# Shaping a minibinder against a RelE/ParE toxin

The target is a RelE/ParE family toxin from a type II toxin-antitoxin system of Alphaproteobacteria. Its binding site consists mostly of helices and loops, mixing charged side chains with a small nonpolar patch.

Target sequence: MKVRYEDEALSLVETNQAHRLRLPVQVVQAARRKLRLLREVADERDLHAMASLHYEKLKGKMDGKRSIRINTQWRIILTIDQDCEPLELVILEISNHYE

Starting design, a 79-residue minibinder: SQEEHVREFLRIAREALAFVAEHGAPDTEEGLEEVDMKFLEFLQRAYRAAKGMEPELGNRLYDQLIRDFAAEFKRVRSQ

Predicted starting complex, target first:
């Protein structure tokens, strides 16, 4: 699916400037692998079958957002832009505050 | 034909579930990622077959396939 970033600064994670995000190297490397997988799926439903992603819909104040796992401490938070055809994934944050 | 696409879809689904039953619980994160990449090939084939059907039927079969995969992954990983 097409992937875009709500904050363009986060797009640095997929570039040679990822160090500017001040994320652990292991987190950057893992995030890139997960983002590649997101770009290759054809349909949002596929994400529920991706065992490495632990794809889940969030509840409460995070309602309408989704989470995928980078590791035990880090997540990618994203949403789906329903106004796009085909649908697009929107990366909101790379966070360790979720768990 | 639609019947051809349905038969192909069901064949892919059986192959994919057999793959999950055999390979769906690797010991490492890298192994999980490899499983997901291989599994994506099955999903891409199934998606194309579903697109060869009437939209309502294709969508229903695809929804059921995803539920079956999620359940099978959960089953093998809980062992």
């Amino acid at each position: 699916m097409k992937v875009r970033y709500e904050d363009e600064a986060l797009s640095l994670v997929e570039t040679n400037q990822a160090h500017r995000l001040r994320l652990p190297v292991q987190v950057v490397q893992a995030a890139r692998r997960k983002l590649r997988l997101l770009r290759e799926v054809a349909d949002e439903r596929d994400l529920h079958a991706m065992a490495s992603l632990h794809y889940e819909k969030l509840k409460g104040k995070m309602d309408g957002k989704r989470s995928i796992r980078i590791n035990t401490q880090w997540r990618i938070i994203l949403t789906i832009d329903q106004d796009c055809e085909p649908l697009e994934l929107v990366i909101l944050e790379i966070s360790n505050h979720y768990e | 034909s639609q019947e051809e696409h349905v038969r192909e879809f069901l064949r892919i689904a059986r192959e994919a579930l057999a793959f999950v039953a055999e390979h769906g619980a690797p010991d490492t994160e890298e192994g999980l990622e490899e499983v997901d990449m291989k599994f994506l090939e099955f999903l891409q084939r199934a998606y194309r077959a579903a697109k060869g059907m009437e939209p309502e039927l294709g969508n229903r079969l695809y929804d059921q396939l995803i539920r079956d995969f999620a359940a099978e992954f959960k089953r093998v990983r809980s062992q």

All structures and outcomes here are computed predictions, unconfirmed by measurement. Each round swaps residues in the parent, the best binder so far, and only an improvement replaces it. Target residues are labelled as such; all others are the binder's.

## Round 1

Q: Does I66W do anything to binding at all?

A: Yes, it is predicted to weaken binding greatly. On helix 3, I66 rests against target R45. Tryptophan adds a hydrogen bond to that residue's backbone and reaches target H48, but E29 and Y47 each lose a contact, suggesting that the bulk disturbs the wider fit.

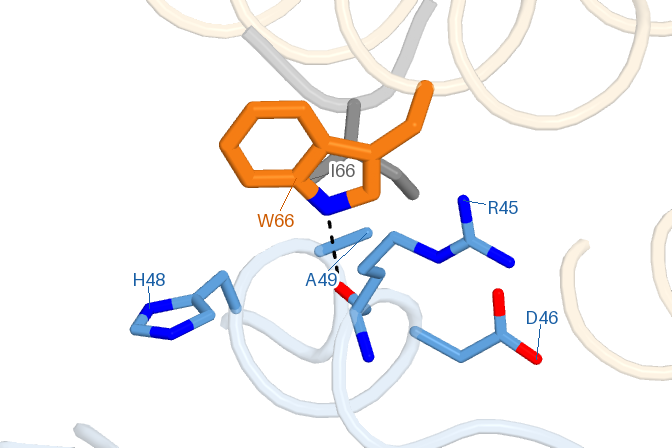
I66W beside target R45, D46, H48 and A49, with the old side chain gray, the new one orange and target residues blue. Each close-up shows one of several predicted models, with close polar atoms joined by dashes; the discussion ignores those that don't recur across predictions.

## Round 2

Q: Do F39W and Y62F improve recognition of the target?

A: No, predicted recognition is far worse. In the parent, F39 on helix 2 covers target A49 and M50, while Y62 on helix 3 hydrogen-bonds to target D46. The variant cannot be placed reliably, so its contacts offer no explanation.

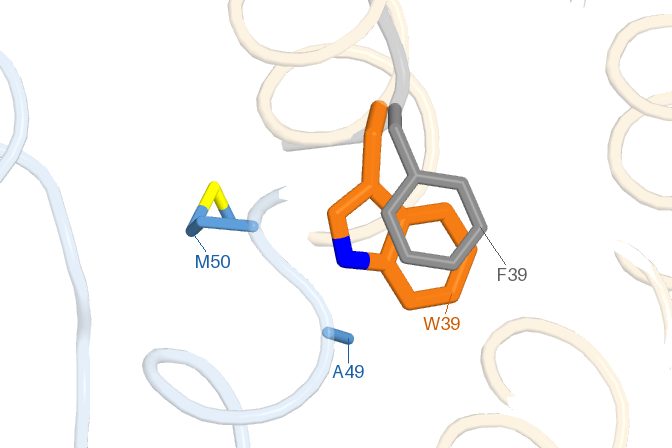
F39W with target A49 and M50.

## Round 3

Q: What affinity change is expected for D36M with F39V?

A: A decrease. On helix 2, D36 hydrogen-bonds to target S52 and the backbone of target A51 and S52. Methionine offers only packing, and the short valine loses hold of target A49 and M50. Either loss could matter.

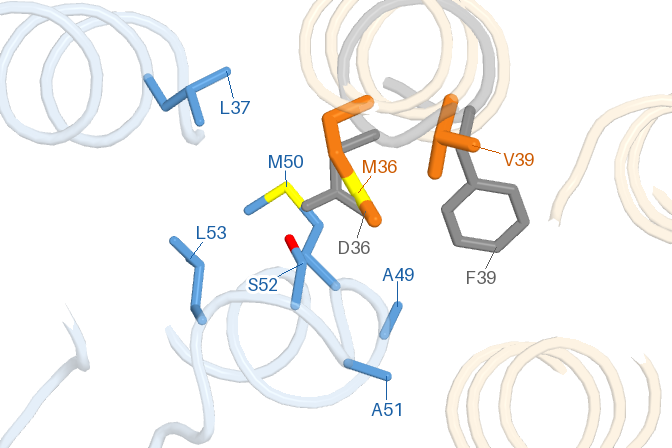
D36M and F39V with target L37 and A49 through L53.

## Round 4

Q: Does Y47I affect binding?

A: Yes, modelled binding weakens. Y47 on helix 2 lies against target A42 and D43. Isoleucine makes no lasting contact, probably because it lacks the ring's reach.

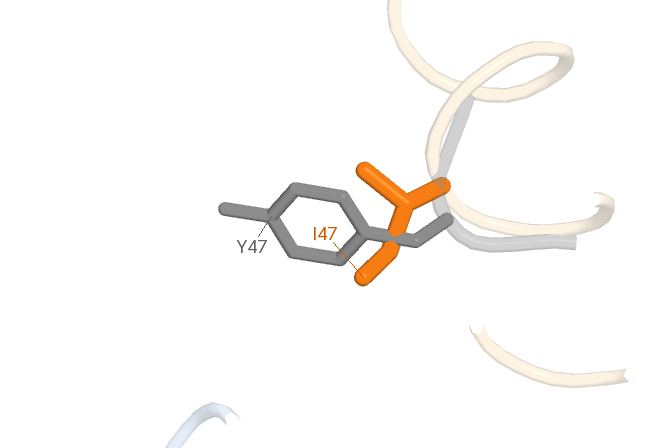
Y47I, with the old binder laid onto the new pose and no target residue near enough to draw.

## Round 5

Q: Do E29Q and N59W confer better recognition?

A: No, predicted recognition falls sharply. On helix 2, neutral glutamine forfeits E29's salt bridges to target K34 and R69. On helix 3, tryptophan replaces N59's hydrogen bonds to target R45 with packing. Their effects cannot be separated.

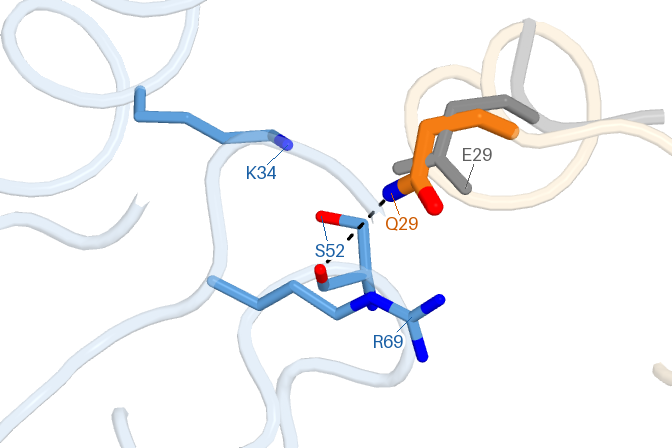
E29Q with target K34, S52 and R69.

## Round 6

Q: What is the expected affinity change for D63Q?

A: A large decrease. D63 on helix 3 forms a salt bridge with target R45. Glutamine only grazes that arginine, and Y62 loses its contact with it too. A negative partner for target R45 appears important.

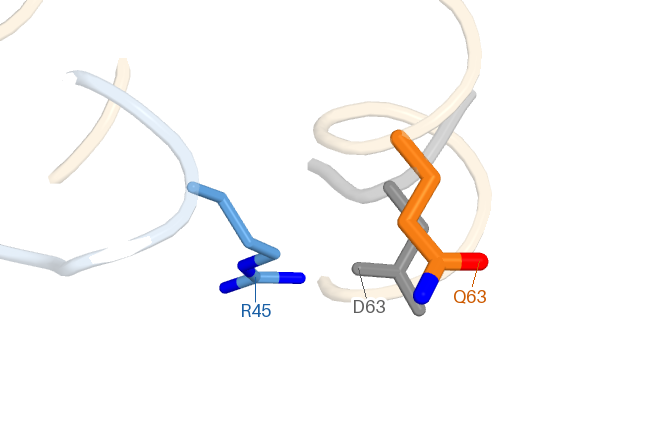
D63Q with target R45.

## Round 7

Q: Does I66Y make any difference to binding?

A: Yes, computed binding is much weaker. Tyrosine keeps the contact with target R45 and adds target H48, but D36 loses packing against target A51, and Y47 against target D43. Like tryptophan, it seems too bulky here.

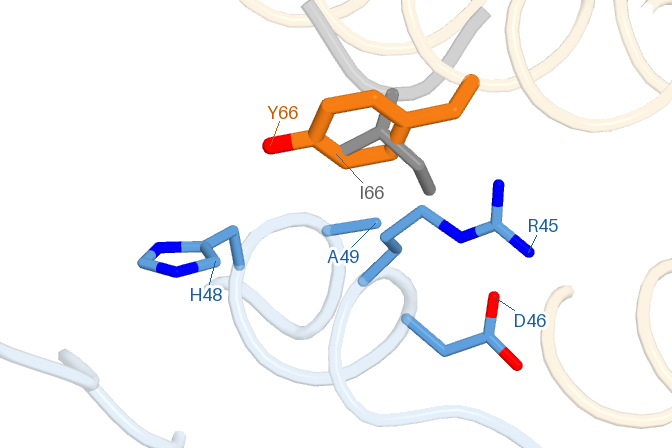
I66Y with target R45, D46, H48 and A49.

## Round 8

Q: Does Q44R improve recognition?

A: Yes, predicted recognition improves, and this variant becomes the parent. Q44 on helix 2 only brushes target E40, and arginine finds no steady partner. Elsewhere L32, E33 and D36 gain packing, while F39 loses some and E29 loses its bridge to target R69. Attraction to acidic target E40 is plausible, but these contacts do not settle the cause.

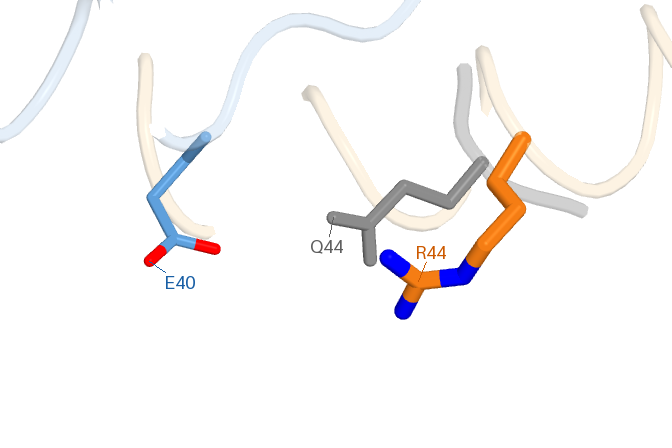
Q44R with target E40.

## Round 9

Q: What affinity change is expected for L40A?

A: None to speak of, so the parent stays. L40 on helix 2 sits against target E40, V41 and M50, which alanine merely skims. M37 and F39 gain contacts, perhaps compensating.

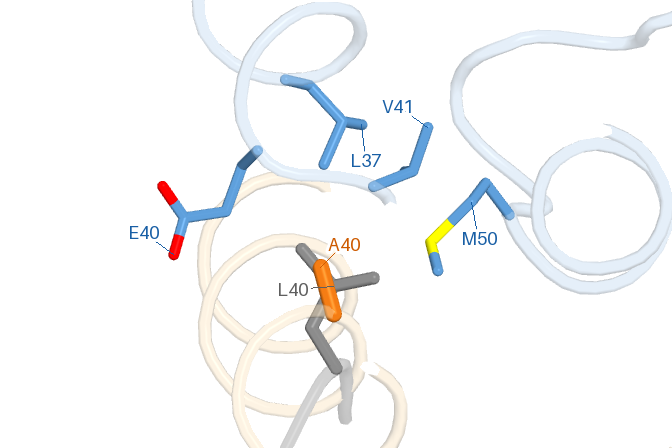
L40A with target L37, E40, V41 and M50.

## Round 10

Q: Do N59D and D63T together do anything to binding?

A: Not really; the pair is predicted to be neutral and is not kept. Position 63 drops from a salt bridge to a hydrogen bond with target R45, while position 59 gains a salt bridge to it. The negative charge can apparently come from either position.

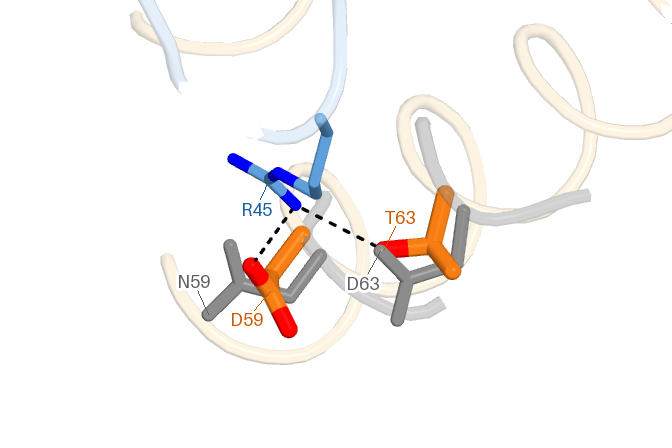
N59D and D63T with target R45.

## Round 11

Q: Does F39L with L40A confer improved recognition?

A: Yes, modelled recognition improves, and both swaps join the parent. Leucine settles against target A49 and M50, which F39 only brushed, while alanine retains just target E40 of L40's partners. Since L40A alone is neutral, leucine's fit at 39 probably supplies the gain, at least alongside A40.

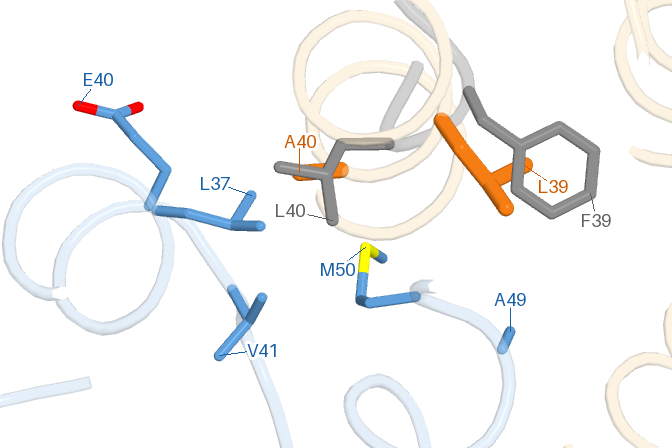
F39L and L40A with target L37, E40, V41, A49 and M50.

## Round 12

Q: What is the expected affinity change for R11A?

A: Essentially none, and the parent stands. Neither arginine nor alanine keeps contact with the target from this helix 1 position.

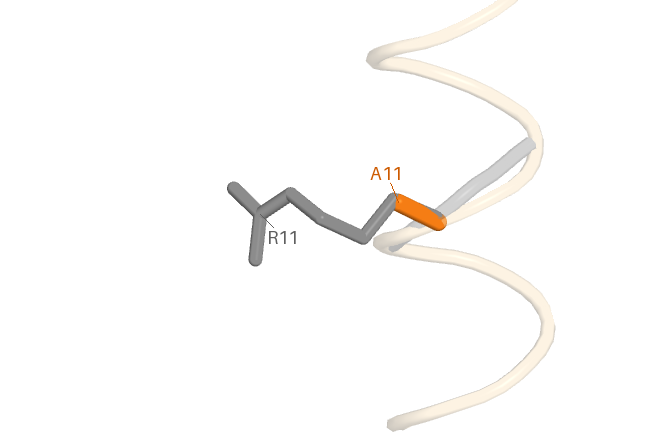
R11A, with no target residue near enough to draw.

## Round 13

Q: Does N59D alone affect binding?

A: Not really; predicted binding holds level, and N59 stays. A hydrogen bond to target R45 becomes a salt bridge, which may add little while D63 already pairs with that arginine.

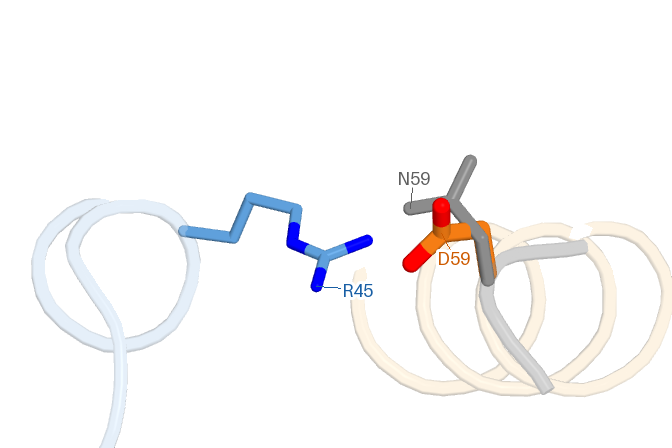
N59D with target R45.

## Round 14

Q: Does Y62N improve recognition?

A: No, predicted recognition worsens. Tyrosine lies against target R45 and D46 and hydrogen-bonds to the latter. Asparagine hardly reaches target R45 and, though polar, seems too short to do either job.

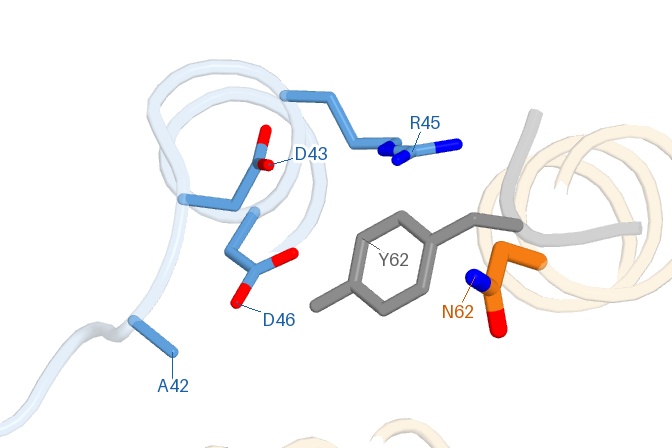
Y62N with target A42, D43, R45 and D46.

## Round 15

Q: What affinity change is expected for D36N with D63R?

A: A decrease. Asparagine keeps the hydrogen bond to the backbone of target A51 but loses those to target S52. Arginine replaces a salt bridge with a like charge beside target R45. Both look unfavorable, though neither is tested alone.

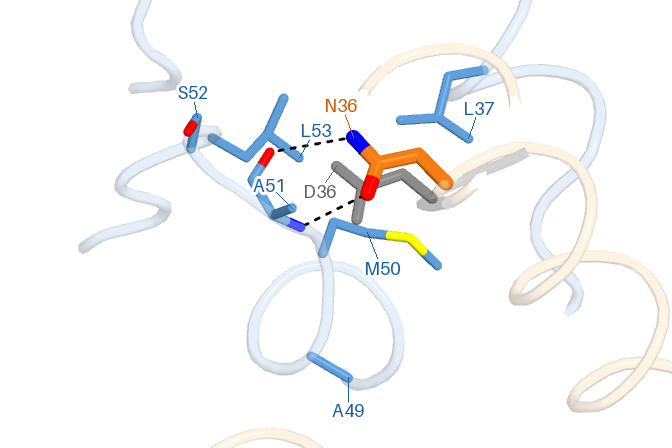
D36N with target L37 and A49 through L53.

## Round 16

Q: Does L39E change binding at all?

A: Yes, it greatly weakens computed binding. Leucine covers target A49 and M50, whereas glutamate meets only the latter. Placing a charge against this nonpolar patch is probably costly.

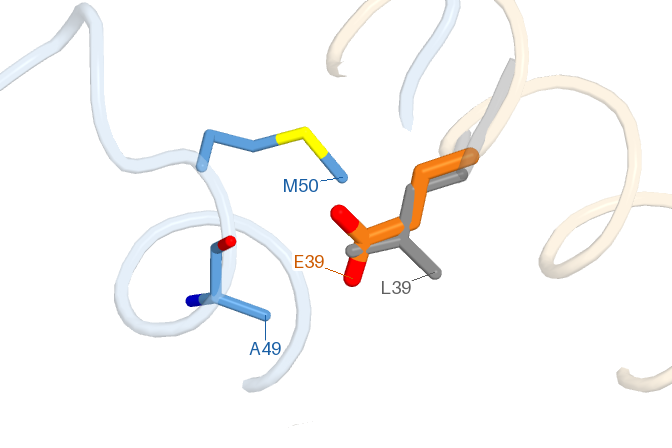
L39E with target A49 and M50.

## Round 17

Q: Does F69L confer better recognition?

A: Yes, predicted recognition improves, and the swap is kept. Both side chains contact target A49 from helix 3, but with leucine, I66 also reaches that residue and F73 meets target A51. The smaller side chain may let its neighbors settle closer.

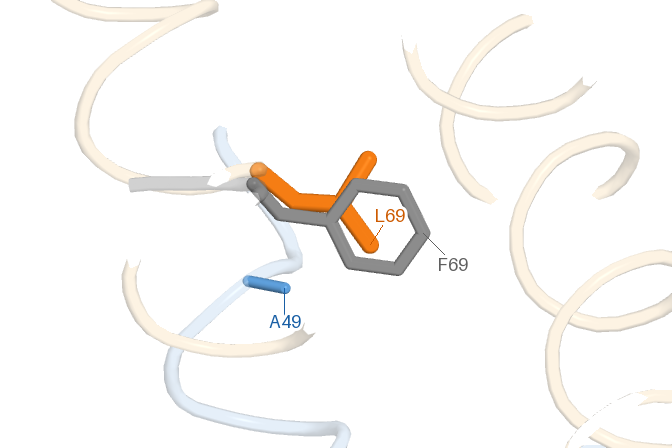
F69L with target A49.

## What this target wants

The best design carries Q44R, F39L, L40A and F69L. It is predicted to bind far better than the start, with a confidently modelled interface.

Final sequence: SQEEHVREFLRIAREALAFVAEHGAPDTEEGLEEVDMKLAEFLRRAYRAAKGMEPELGNRLYDQLIRDLAAEFKRVRSQ

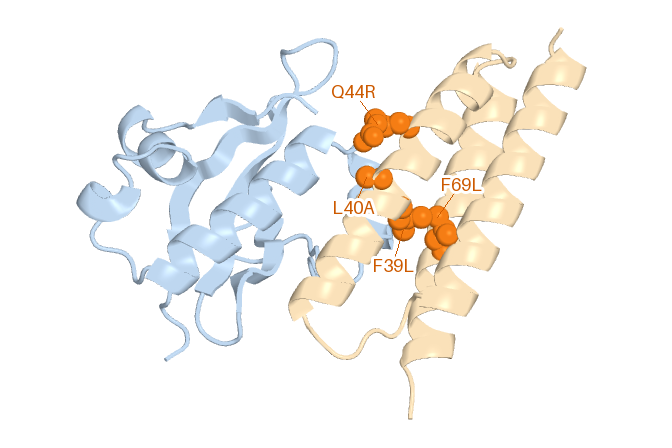
The final complex, with the target pale blue, the binder pale orange and side chains that differ from the start as orange spheres.

On helix 2, the predictions favor acidic E29, E30 and E33 facing target R33 and K34, and D36 hydrogen-bonding to the loop at target A51 and S52. They also favor Y47 reaching target A42 and D43, and R44, which in the final model forms a salt bridge with target E40. Position 40 tolerates alanine.

On helix 3, they favor tyrosine at 62 against target R45 and D46, plus an acid beside that arginine, supplied by D63 or apparently by aspartate at 59.

Around target A49 and M50, the predictions favor medium-sized aliphatic side chains: leucine at 39 and 69, and isoleucine at 66. They disfavor large aromatics at 66, glutamate at 39, shorter replacements for the tyrosines at 47 and 62, and leaving target R45 without a negative partner.